# Nanobody mutants against an SRPBCC family protein

The target was an SRPBCC family protein from Nocardioides sp.

Target sequence: MPTVSRTFPVNPSPSAVIDYLKDFSHAEDWDPGTVSCTRQGQGPIVVGTKFHNVSKIAGVETELTYELTELTGSKLVFEGENESATSVDTITVVPHE

Starting nanobody (VHH), numbered sequentially along the chain: EVQLQASGGGFVQPGGSLRLSCAASGYTVSTNGVGWFRQAPGKEREFVSAIFLLPYEKTYYADSVKGRFTISRDNSKNTVYLQMNSLRAEDTATYYCAPVEYGSSSYSASDYDYWGQGTQVTVSS

Backbone model:
């Protein structure tokens, strides 16, 4: 496949991917390490939006409250924490050439 | 064969800084998880920090070190780093790096057969 010979749509734009991923509750569908992820509160997803997350990290099921701390057209940062640990999840979407 | 070798330990004063290195061979840090663990004499080995890169970059810290330690990687050198700032006496331990998995099966001491020699960090007043 030298360039773009496909039977399905080409890759979506970085901003479209970010729009899907910023709702971290979708992680249940695409992230094999996420057991469950539930949005807290209502309204538009913006910096400050929080999610209750259960993930398997190093073989241990871990509950964290994640907060969206950075949102751009190509980057998301979620910071999760509980009483024993913190996690920083950085998602960067790179345009497919 | 898989080898993860920790280095960079030493003697520091409280409040000081050190950077530990975990050089990997037979194990690609750009696609696989690496964790830092530590063990003080007479204590159980404890988790310190981990970095995963798939499906996205995820860093994870024990509460005892959050805000003070930073895990990072240099893919060109196949090396993971642990930057340790604001060191305290309770950080004194032998530090080890080992493979870790994200989203998979049980976690136990036997899953870390690649512990190697470790590197000593001593924080003395």
């Amino acid at each position: 496949m030298p360039t773009v010979s496909r039977t399905f749509p080409v890759n979506p734009s970085p901003s479209a991917v970010i729009d899907y991923l910023k709702d971290f509750s979708h992680a249940e569908d695409w992230d094999p390490g996420t057991v469950s992820c539930t949005r807290q509160g209502q309204g538009p997803i913006v910096v400050g939006t929080k999610f209750h997350n259960v993930s398997k990290i190093a073989g241990v099921e871990t509950e964290l409250t994640y907060e969206l701390t950075e949102l751009t057209g190509s980057k998301l940062v979620f910071e999760g924490e509980n009483e024993s640990a913190t996690s920083v999840d950085t998602i960067t979407v790179v345009p497919h050439e | 064969e898989v080898q993860l070798q920790a280095s960079g330990g030493g003697f520091v004063q409280p409040g000081g800084s050190l950077r530990l290195s975990c050089a990997a061979s037979g194990y690609t840090v750009s696609t696989n998880g690496v964790g830092w663990f530590r063990q003080a004499p007479g204590k159980e080995r404890e988790f310190v920090s981990a970095i995963f890169l798939l499906p996205y970059e995820k860093t994870y810290y024990a509460d005892s070190v959050k805000g003070r330690f930073t895990i990072s990687r240099d893919n060109s050198k196949n090396t993971v780093y642990l930057q340790m700032n604001s060191l305290r006496a309770e950080d004194t331990a032998t530090y080890y790096c080992a493979p870790v998995e994200y989203g998979s099966s049980s976690y136990s001491a036997s899953d870390y057969d690649y512990w190697g020699q470790g590197t000593q960090v001593t924080v003395s007043s």

All structures and effects described here are a model's predictions, plausible but never measured.

## 1. L53V/S104P/Y107L

With L53V/S104P/Y107L in place, the binder was predicted to outbind the starting design by a wide margin. In CDR3, S104 had only grazed target K56, whereas P104 rested against target P32 and made a backbone hydrogen bond to K56. L107 brushed target A58 and G59, and position 53 in CDR2 had no lasting contact before or after.

Binder D63 and S106 gained hydrogen bonds to the backbones of target A85 and G59, respectively. Binder Y56 stopped packing against target D31, and binder K58 lost target I57 and S87. Proline may have stiffened the loop while adding a contact, but no single change could be credited. This mutant became the current lead.

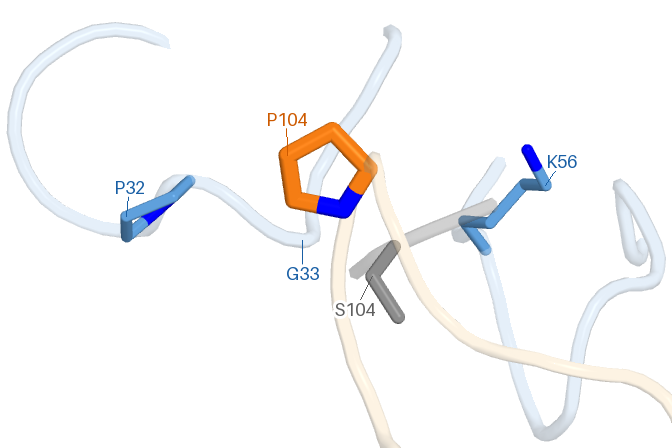
S104P near target P32, G33 and K56, with the old side chain gray, the new one orange and target residues blue. Only one of the repeated predictions is pictured each time, with dashes for its possible hydrogen bonds; the text counts only contacts that most of the models share.

## 2. E101D

For the binder carrying E101D, the predicted association with the target was on par with that of the current lead. Glutamate and aspartate made the same backbone-to-backbone hydrogen bond with target A58. That bond does not use the side chain, which probably explained why shortening this CDR3 residue mattered so little. The change was not kept.

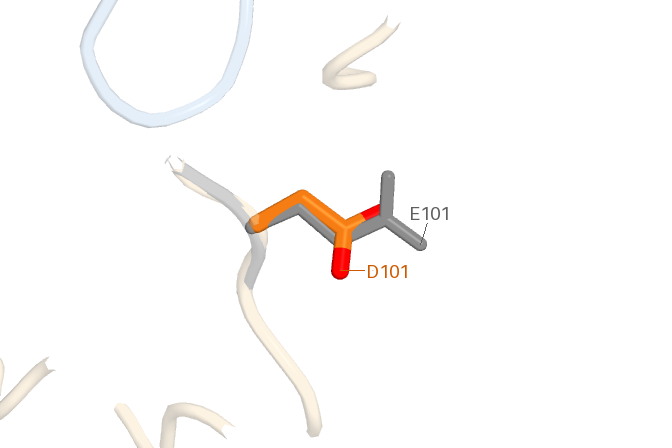
E101D, with no target residue close enough to be drawn.

## 3. Y56H

Y56H was computed to be favorable for binding. Like tyrosine, histidine at this CDR2 position lay against target W30, D89 and I91 and hydrogen-bonded to D89. Neighboring binder P55 gained contact with target W30, while binder P104 lost its backbone hydrogen bond to target K56. The smaller ring may have fitted this partly nonpolar, partly acidic site more comfortably while still offering a hydrogen bond donor. Y56H was carried forward in the current lead.

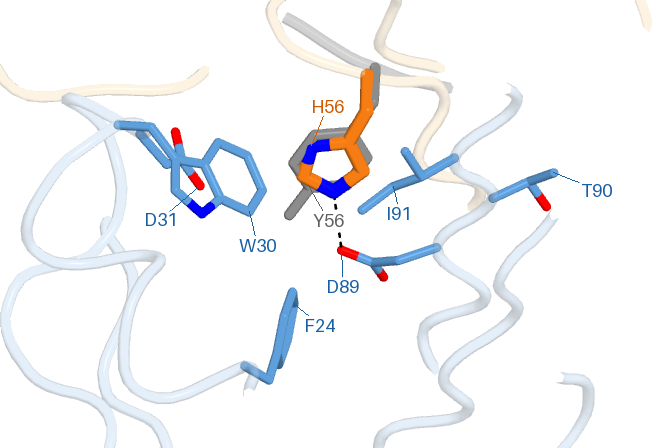
Y56H among target F24, W30, D31, D89, T90 and I91.

## 4. G103P

Put simply, G103P made the modelled binder stick much less tightly than the current lead. In CDR3, G103 had formed a main-chain hydrogen bond with target K56, and proline instead lay against target P32 and G33. Contacts were added with target D31 and P32 elsewhere, but binder F52, K58 and Y60 lost contacts with target I57, Y66 and A85, respectively. Proline has no backbone NH and restricts the chain's shape, so it probably could not sustain the pairing that glycine allowed. G103 was retained.

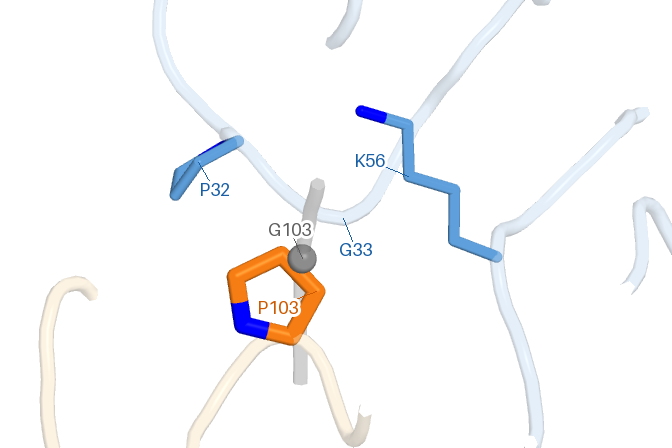
G103P beside target P32, G33 and K56.

## 5. K58E/P104L

The K58E/P104L mutant was compared with the current lead, and its predicted binding was judged far worse. No reliable bound arrangement emerged. In the lead, K58 of CDR2 had formed a salt bridge with target D89 and a hydrogen bond with target Y66, while P104 touched target P32. Glutamate would put a negative charge beside that aspartate, and leucine would remove proline's restraint on CDR3. Either could have been responsible, and both were dropped.

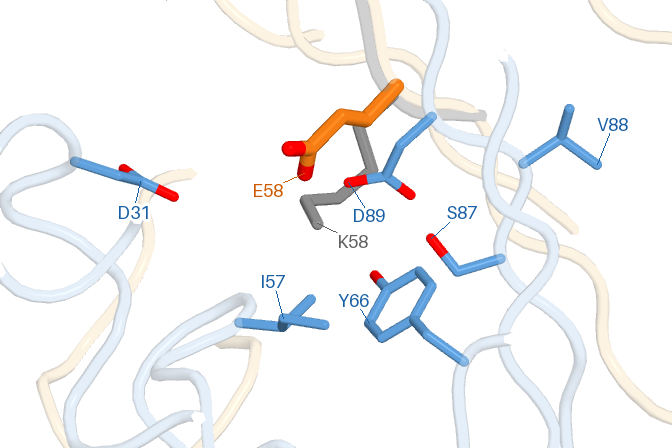
K58E laid onto the earlier design's pose, near target D31, Y66 and D89.

## 6. E101D/G103A/S106D

After E101D/G103A/S106D, the complex was expected to form far less readily than with the current lead. The model could not place this CDR3 mutant with confidence. E101 and G103 had paired with the backbones of target A58 and K56, while S106 had no persistent contact. Since E101D alone had been neutral, suspicion fell on the other changes. Even alanine's methyl group might have disturbed the backbone at 103, though the new charge at 106 could not be excluded. The lead stood.

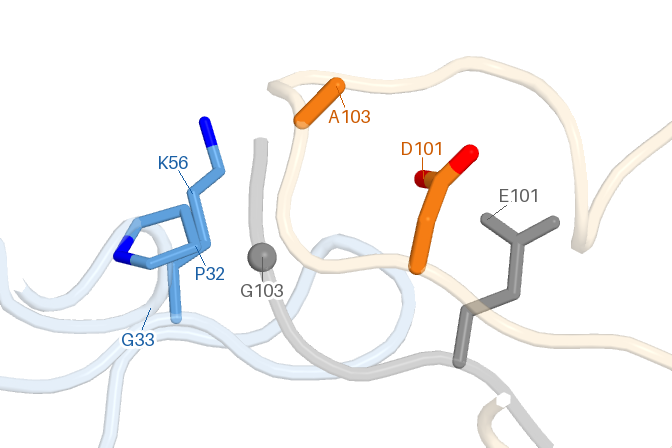
E101D and G103A, with target P32, G33 and K56.

## 7. H56R

With H56R in place, the binder appeared in the model to fall far short of the current lead. Arginine still touched target W30, D89 and I91, and it formed salt bridges with target D31 and D89. However, the binder shifted on the target, and its P55 and D63 stopped packing against target D31 and A85, respectively. Accommodating the long side chain may have cost more than the charge pairing returned. H56 stayed.

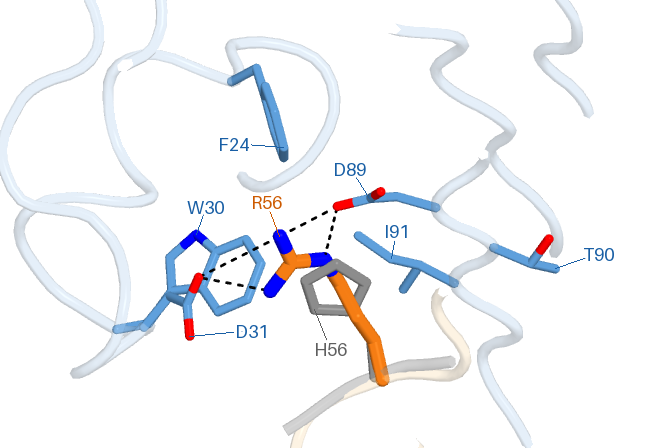
H56R surrounded by target W30, D31, D89 and I91.

## 8. F52L/P55K/E101W

For the binder carrying F52L/P55K/E101W, computed association was strongly disfavored relative to the current lead, and the binding geometry was uncertain. In CDR2, F52 had leaned on target I57, and P55 on target W30 and D31. In CDR3, E101 had bonded to the backbone of target A58. The mutant removed an aromatic contact, replaced a rigid residue with a flexible, charged one and added bulk to CDR3. These effects could not be separated, and none of the changes was kept.

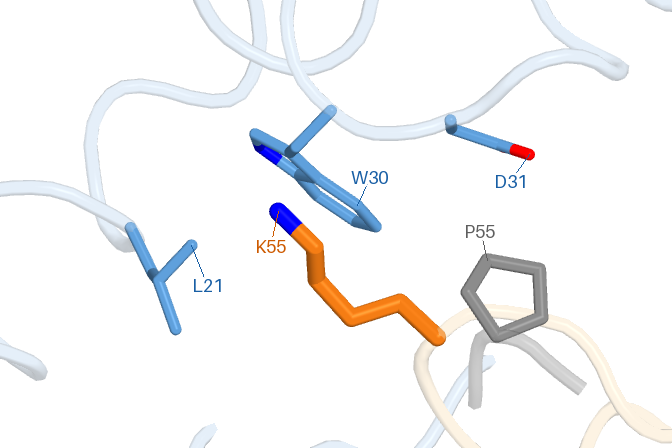
P55K superimposed on the earlier design's pose, with target L21, W30 and D31.

## 9. E57D/Y102N

E57D/Y102N was predicted to be highly unfavorable for binding, leaving no well-defined complex. E57 in CDR2 had met target T90 only through the backbone, a bond that aspartate could also make. Y102 in CDR3 had hydrogen-bonded to target D31 and covered target D31, G33 and I57. Asparagine lacks tyrosine's reach and broad ring, making it the likelier cause, although this pair did not isolate it. The current lead was unchanged.

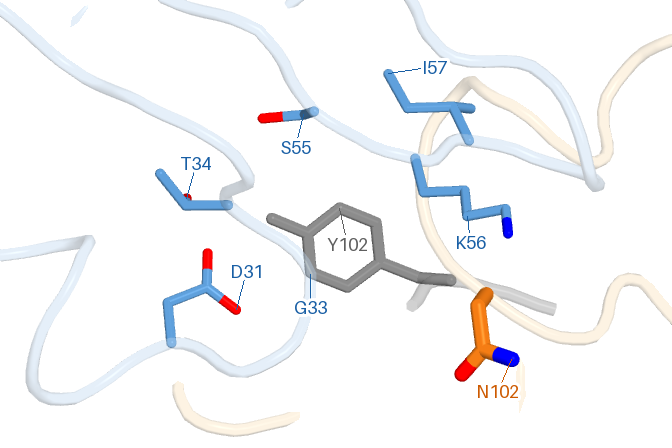
Y102N placed on the earlier design's pose, near target D31, G33 and I57.

## 10. E57D/T59N

In short, E57D/T59N made the modelled binder hold the target more tightly than the current lead did. Both CDR2 positions ran alongside a target strand and kept their backbone hydrogen bonds, 57 with target T90 and 59 with target V88. The unchanged contacts did not explain the gain or show which change supplied it. Both entered the current lead, and the tolerance of D57 here pointed further toward Y102N as the problem in mutant 9.

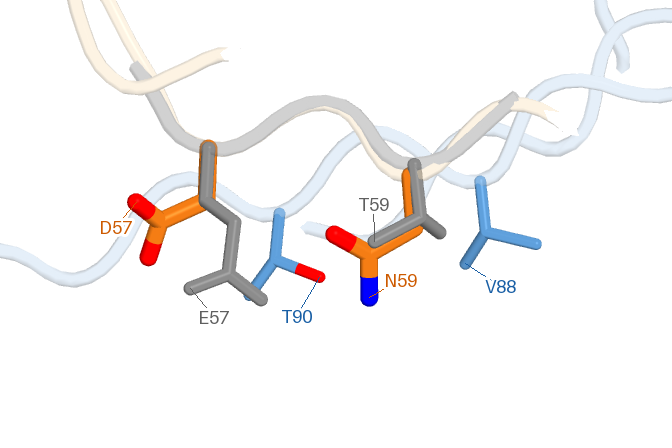
E57D and T59N alongside target V88 and T90.

## 11. D57T/Y102E

Set against the current lead, the D57T/Y102E mutant was judged to have much poorer predicted binding. Its placement was too uncertain for new contacts to be read. In the lead, D57 had paired with the backbone of target T90, while Y102 bonded to target D31 and lay against target D31, G33, S55, K56 and I57. Glutamate would give up the ring and could repel target D31, although a contribution from D57T remained possible. The mutant was set aside.

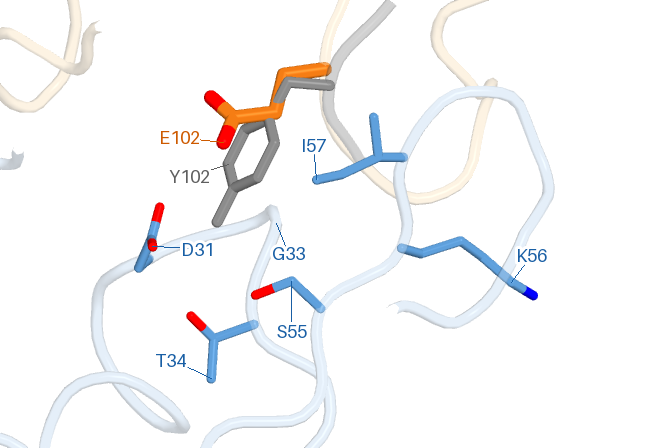
Y102E with target D31, G33, S55, K56 and I57.

## 12. F52Y

Once the binder underwent F52Y, its complex was expected to form less readily than that of the current lead. Tyrosine preserved the contact with target I57. Elsewhere, binder P55 gained target P32, but framework residue D63 lost both its packing and its hydrogen bond with target A85. The added hydroxyl may have been awkward beside a nonpolar side chain and nudged the interface, though the local contact showed no clear cause. F52 was retained.

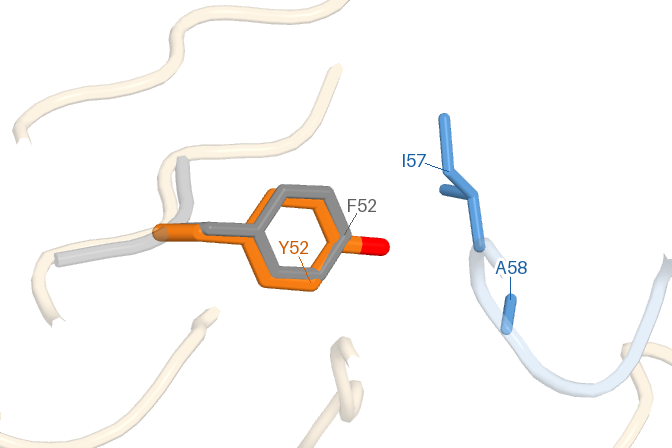
F52Y next to target I57 and A58.

## 13. P55Y/D57H/Y102P

With P55Y/D57H/Y102P in place, the binder was predicted to underperform the current lead severely, and no dependable complex was obtained. The changes removed the compact proline beside target W30 and D31, altered the residue paired with target T90, and took away the tyrosine bonded to target D31. Losing a proline from CDR2 and adding one to CDR3 could also have reshaped both loops. No change could be singled out, and all were discarded.

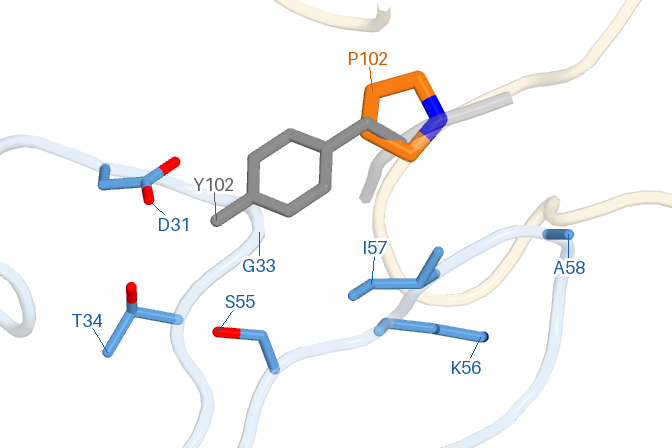
Y102P overlaid on the earlier design's pose, near target D31, G33, K56 and I57.

## 14. P55I

For the binder carrying P55I, modelled association was heavily disfavored relative to the current lead. P55 had nestled against target W30 and D31, but the mutant found no convincing position on the target. Isoleucine is also nonpolar, so hydrophobicity alone seemed insufficient. Proline's compact ring, or the bend it imposes on CDR2, was probably what suited this site. P55 stayed.

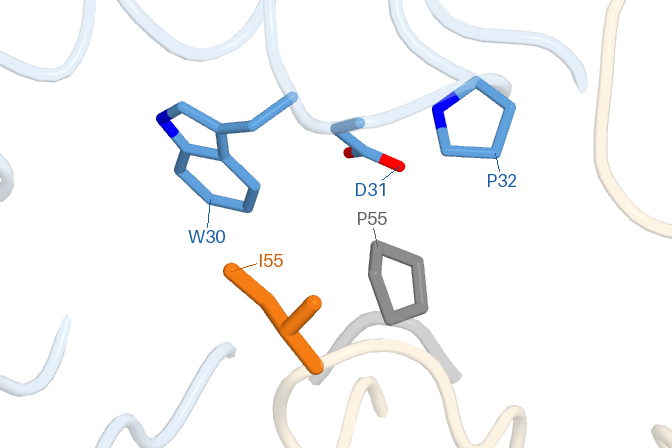
P55I beside target W30, D31 and P32.

## 15. D57Y/Y102K

D57Y/Y102K was computed to be very unfavorable for binding, and the bound geometry remained unresolved. Lysine at 102 might in principle have paired with target D31, but a flexible chain would hardly reproduce the flat ring that had lain against target G33 and S55 to I57. Tyrosine at 57 also added bulk where the backbone met target T90, so the cause was ambiguous. The current lead was kept.

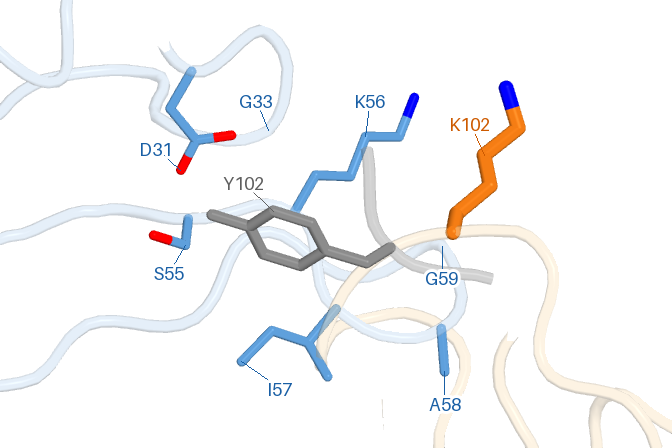
Y102K laid onto the earlier design's pose, with target D31, G33, S55, K56 and I57.

## 16. F52W/K58N

Put simply, F52W/K58N was predicted to make the binder stick far less tightly than the current lead. The model settled on no trustworthy arrangement. Tryptophan enlarged the ring facing target I57, where even tyrosine had been unfavorable. Asparagine removed the charge that had paired with target D89 and was perhaps too short to reach target Y66. Both were plausible liabilities, and neither was carried forward.

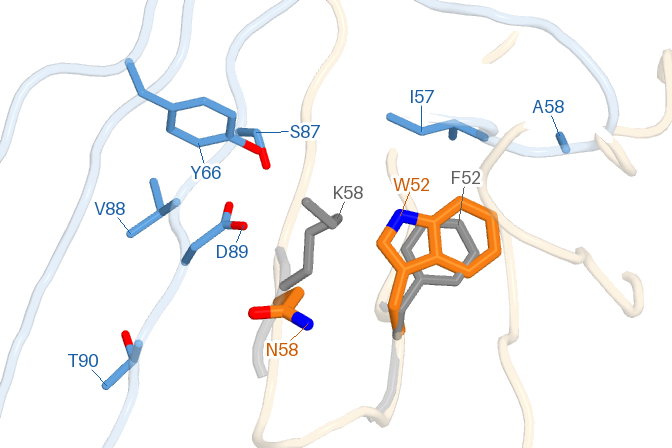
K58N and F52W mapped onto the earlier design's pose, near target I57, A58, Y66 and D89.

## 17. Y102F

The Y102F mutant was weighed against the current lead, and its computed binding was judged far worse. It could not be positioned reliably, although phenylalanine retained the ring that had covered target G33 and S55 to I57. Only the hydroxyl was missing, which suggested that its hydrogen bond to target D31 was central to seating CDR3. This also fitted the earlier losses in mutants lacking Y102. Tyrosine was retained.

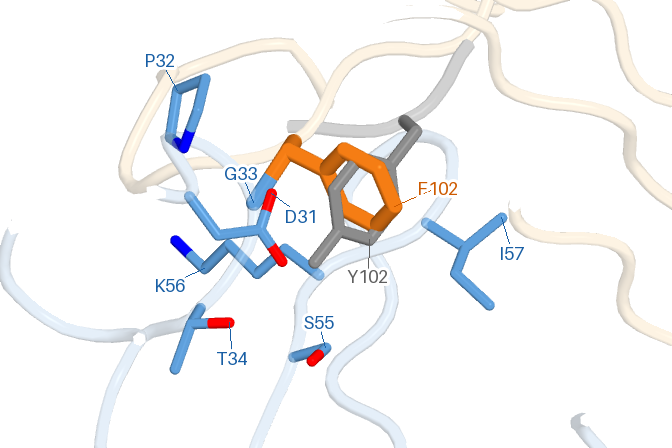
Y102F among target D31, P32, G33, S55, K56 and I57.

## 18. N59S/Y102T

Following N59S/Y102T, the complex was expected to form much less readily than with the current lead, and no clear binding mode appeared. Serine could in principle have kept the backbone bond between binder position 59 and target V88. Threonine offered a hydroxyl at 102, but probably on too short a side chain to reach target D31. That was the likelier explanation, though the changes were not tested separately. Neither was kept.

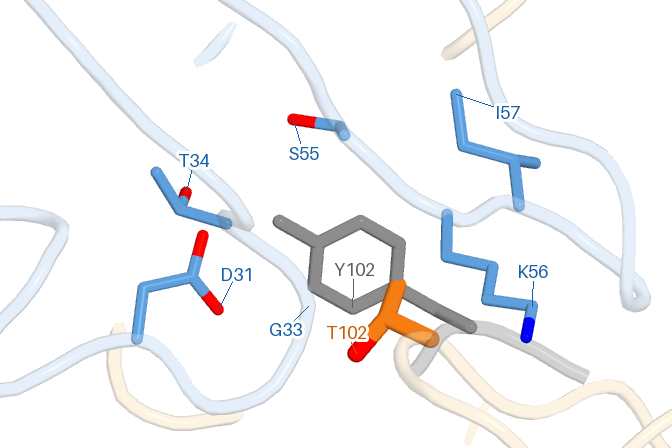
Y102T near target D31, G33, T34, S55, K56 and I57.

## The resulting design

The best design was mutant 10, which carried L53V/Y56H/E57D/T59N/S104P/Y107L relative to the start. It was predicted to bind far better than the starting nanobody, with a confidently modelled interface.

Final sequence: EVQLQASGGGFVQPGGSLRLSCAASGYTVSTNGVGWFRQAPGKEREFVSAIFVLPHDKNYYADSVKGRFTISRDNSKNTVYLQMNSLRAEDTATYYCAPVEYGPSSLSASDYDYWGQGTQVTVSS

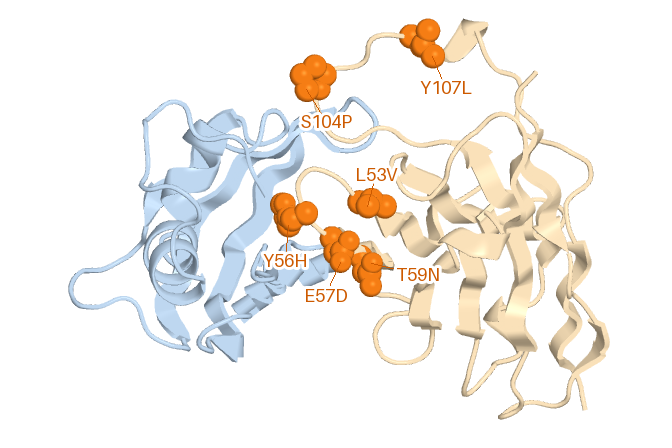
The final complex, with the target pale blue, the binder pale orange and side chains that differ from the start as orange spheres.

## What the target wants from a binder

The predictions favored a binder that paired its backbone with two stretches of the target. Binder positions 57, 59, 61 and 63 bonded to target T90, V88, T86 and S84, while 101 and 103 bonded to target A58 and K56. Some of these side chains could vary: D57 with N59 was favored, and either acidic residue served at 101. Glycine was preferred at 103. The framework also contributed, with Y60 against target I57 and A85 to S87, and K66 in a salt bridge with target E81, though neither was varied.

The clearest side-chain preferences were for tyrosine at 102, reaching target D31 with its hydroxyl, and for proline at 55 beside target W30. Histidine was favored at 56 against target W30, D89 and I91, and phenylalanine at 52 against target I57. Lysine at 58, opposite target D89, and proline at 104, on target P32, also appeared worth keeping, although their evidence came only from combined changes.

The predictions argued against replacing Y102 or P55, putting proline at 103, enlarging F52 or placing arginine at 56. Extra salt bridges did not ensure better predicted binding, and the favored designs kept the backbone pairing and the tyrosine at 102 intact.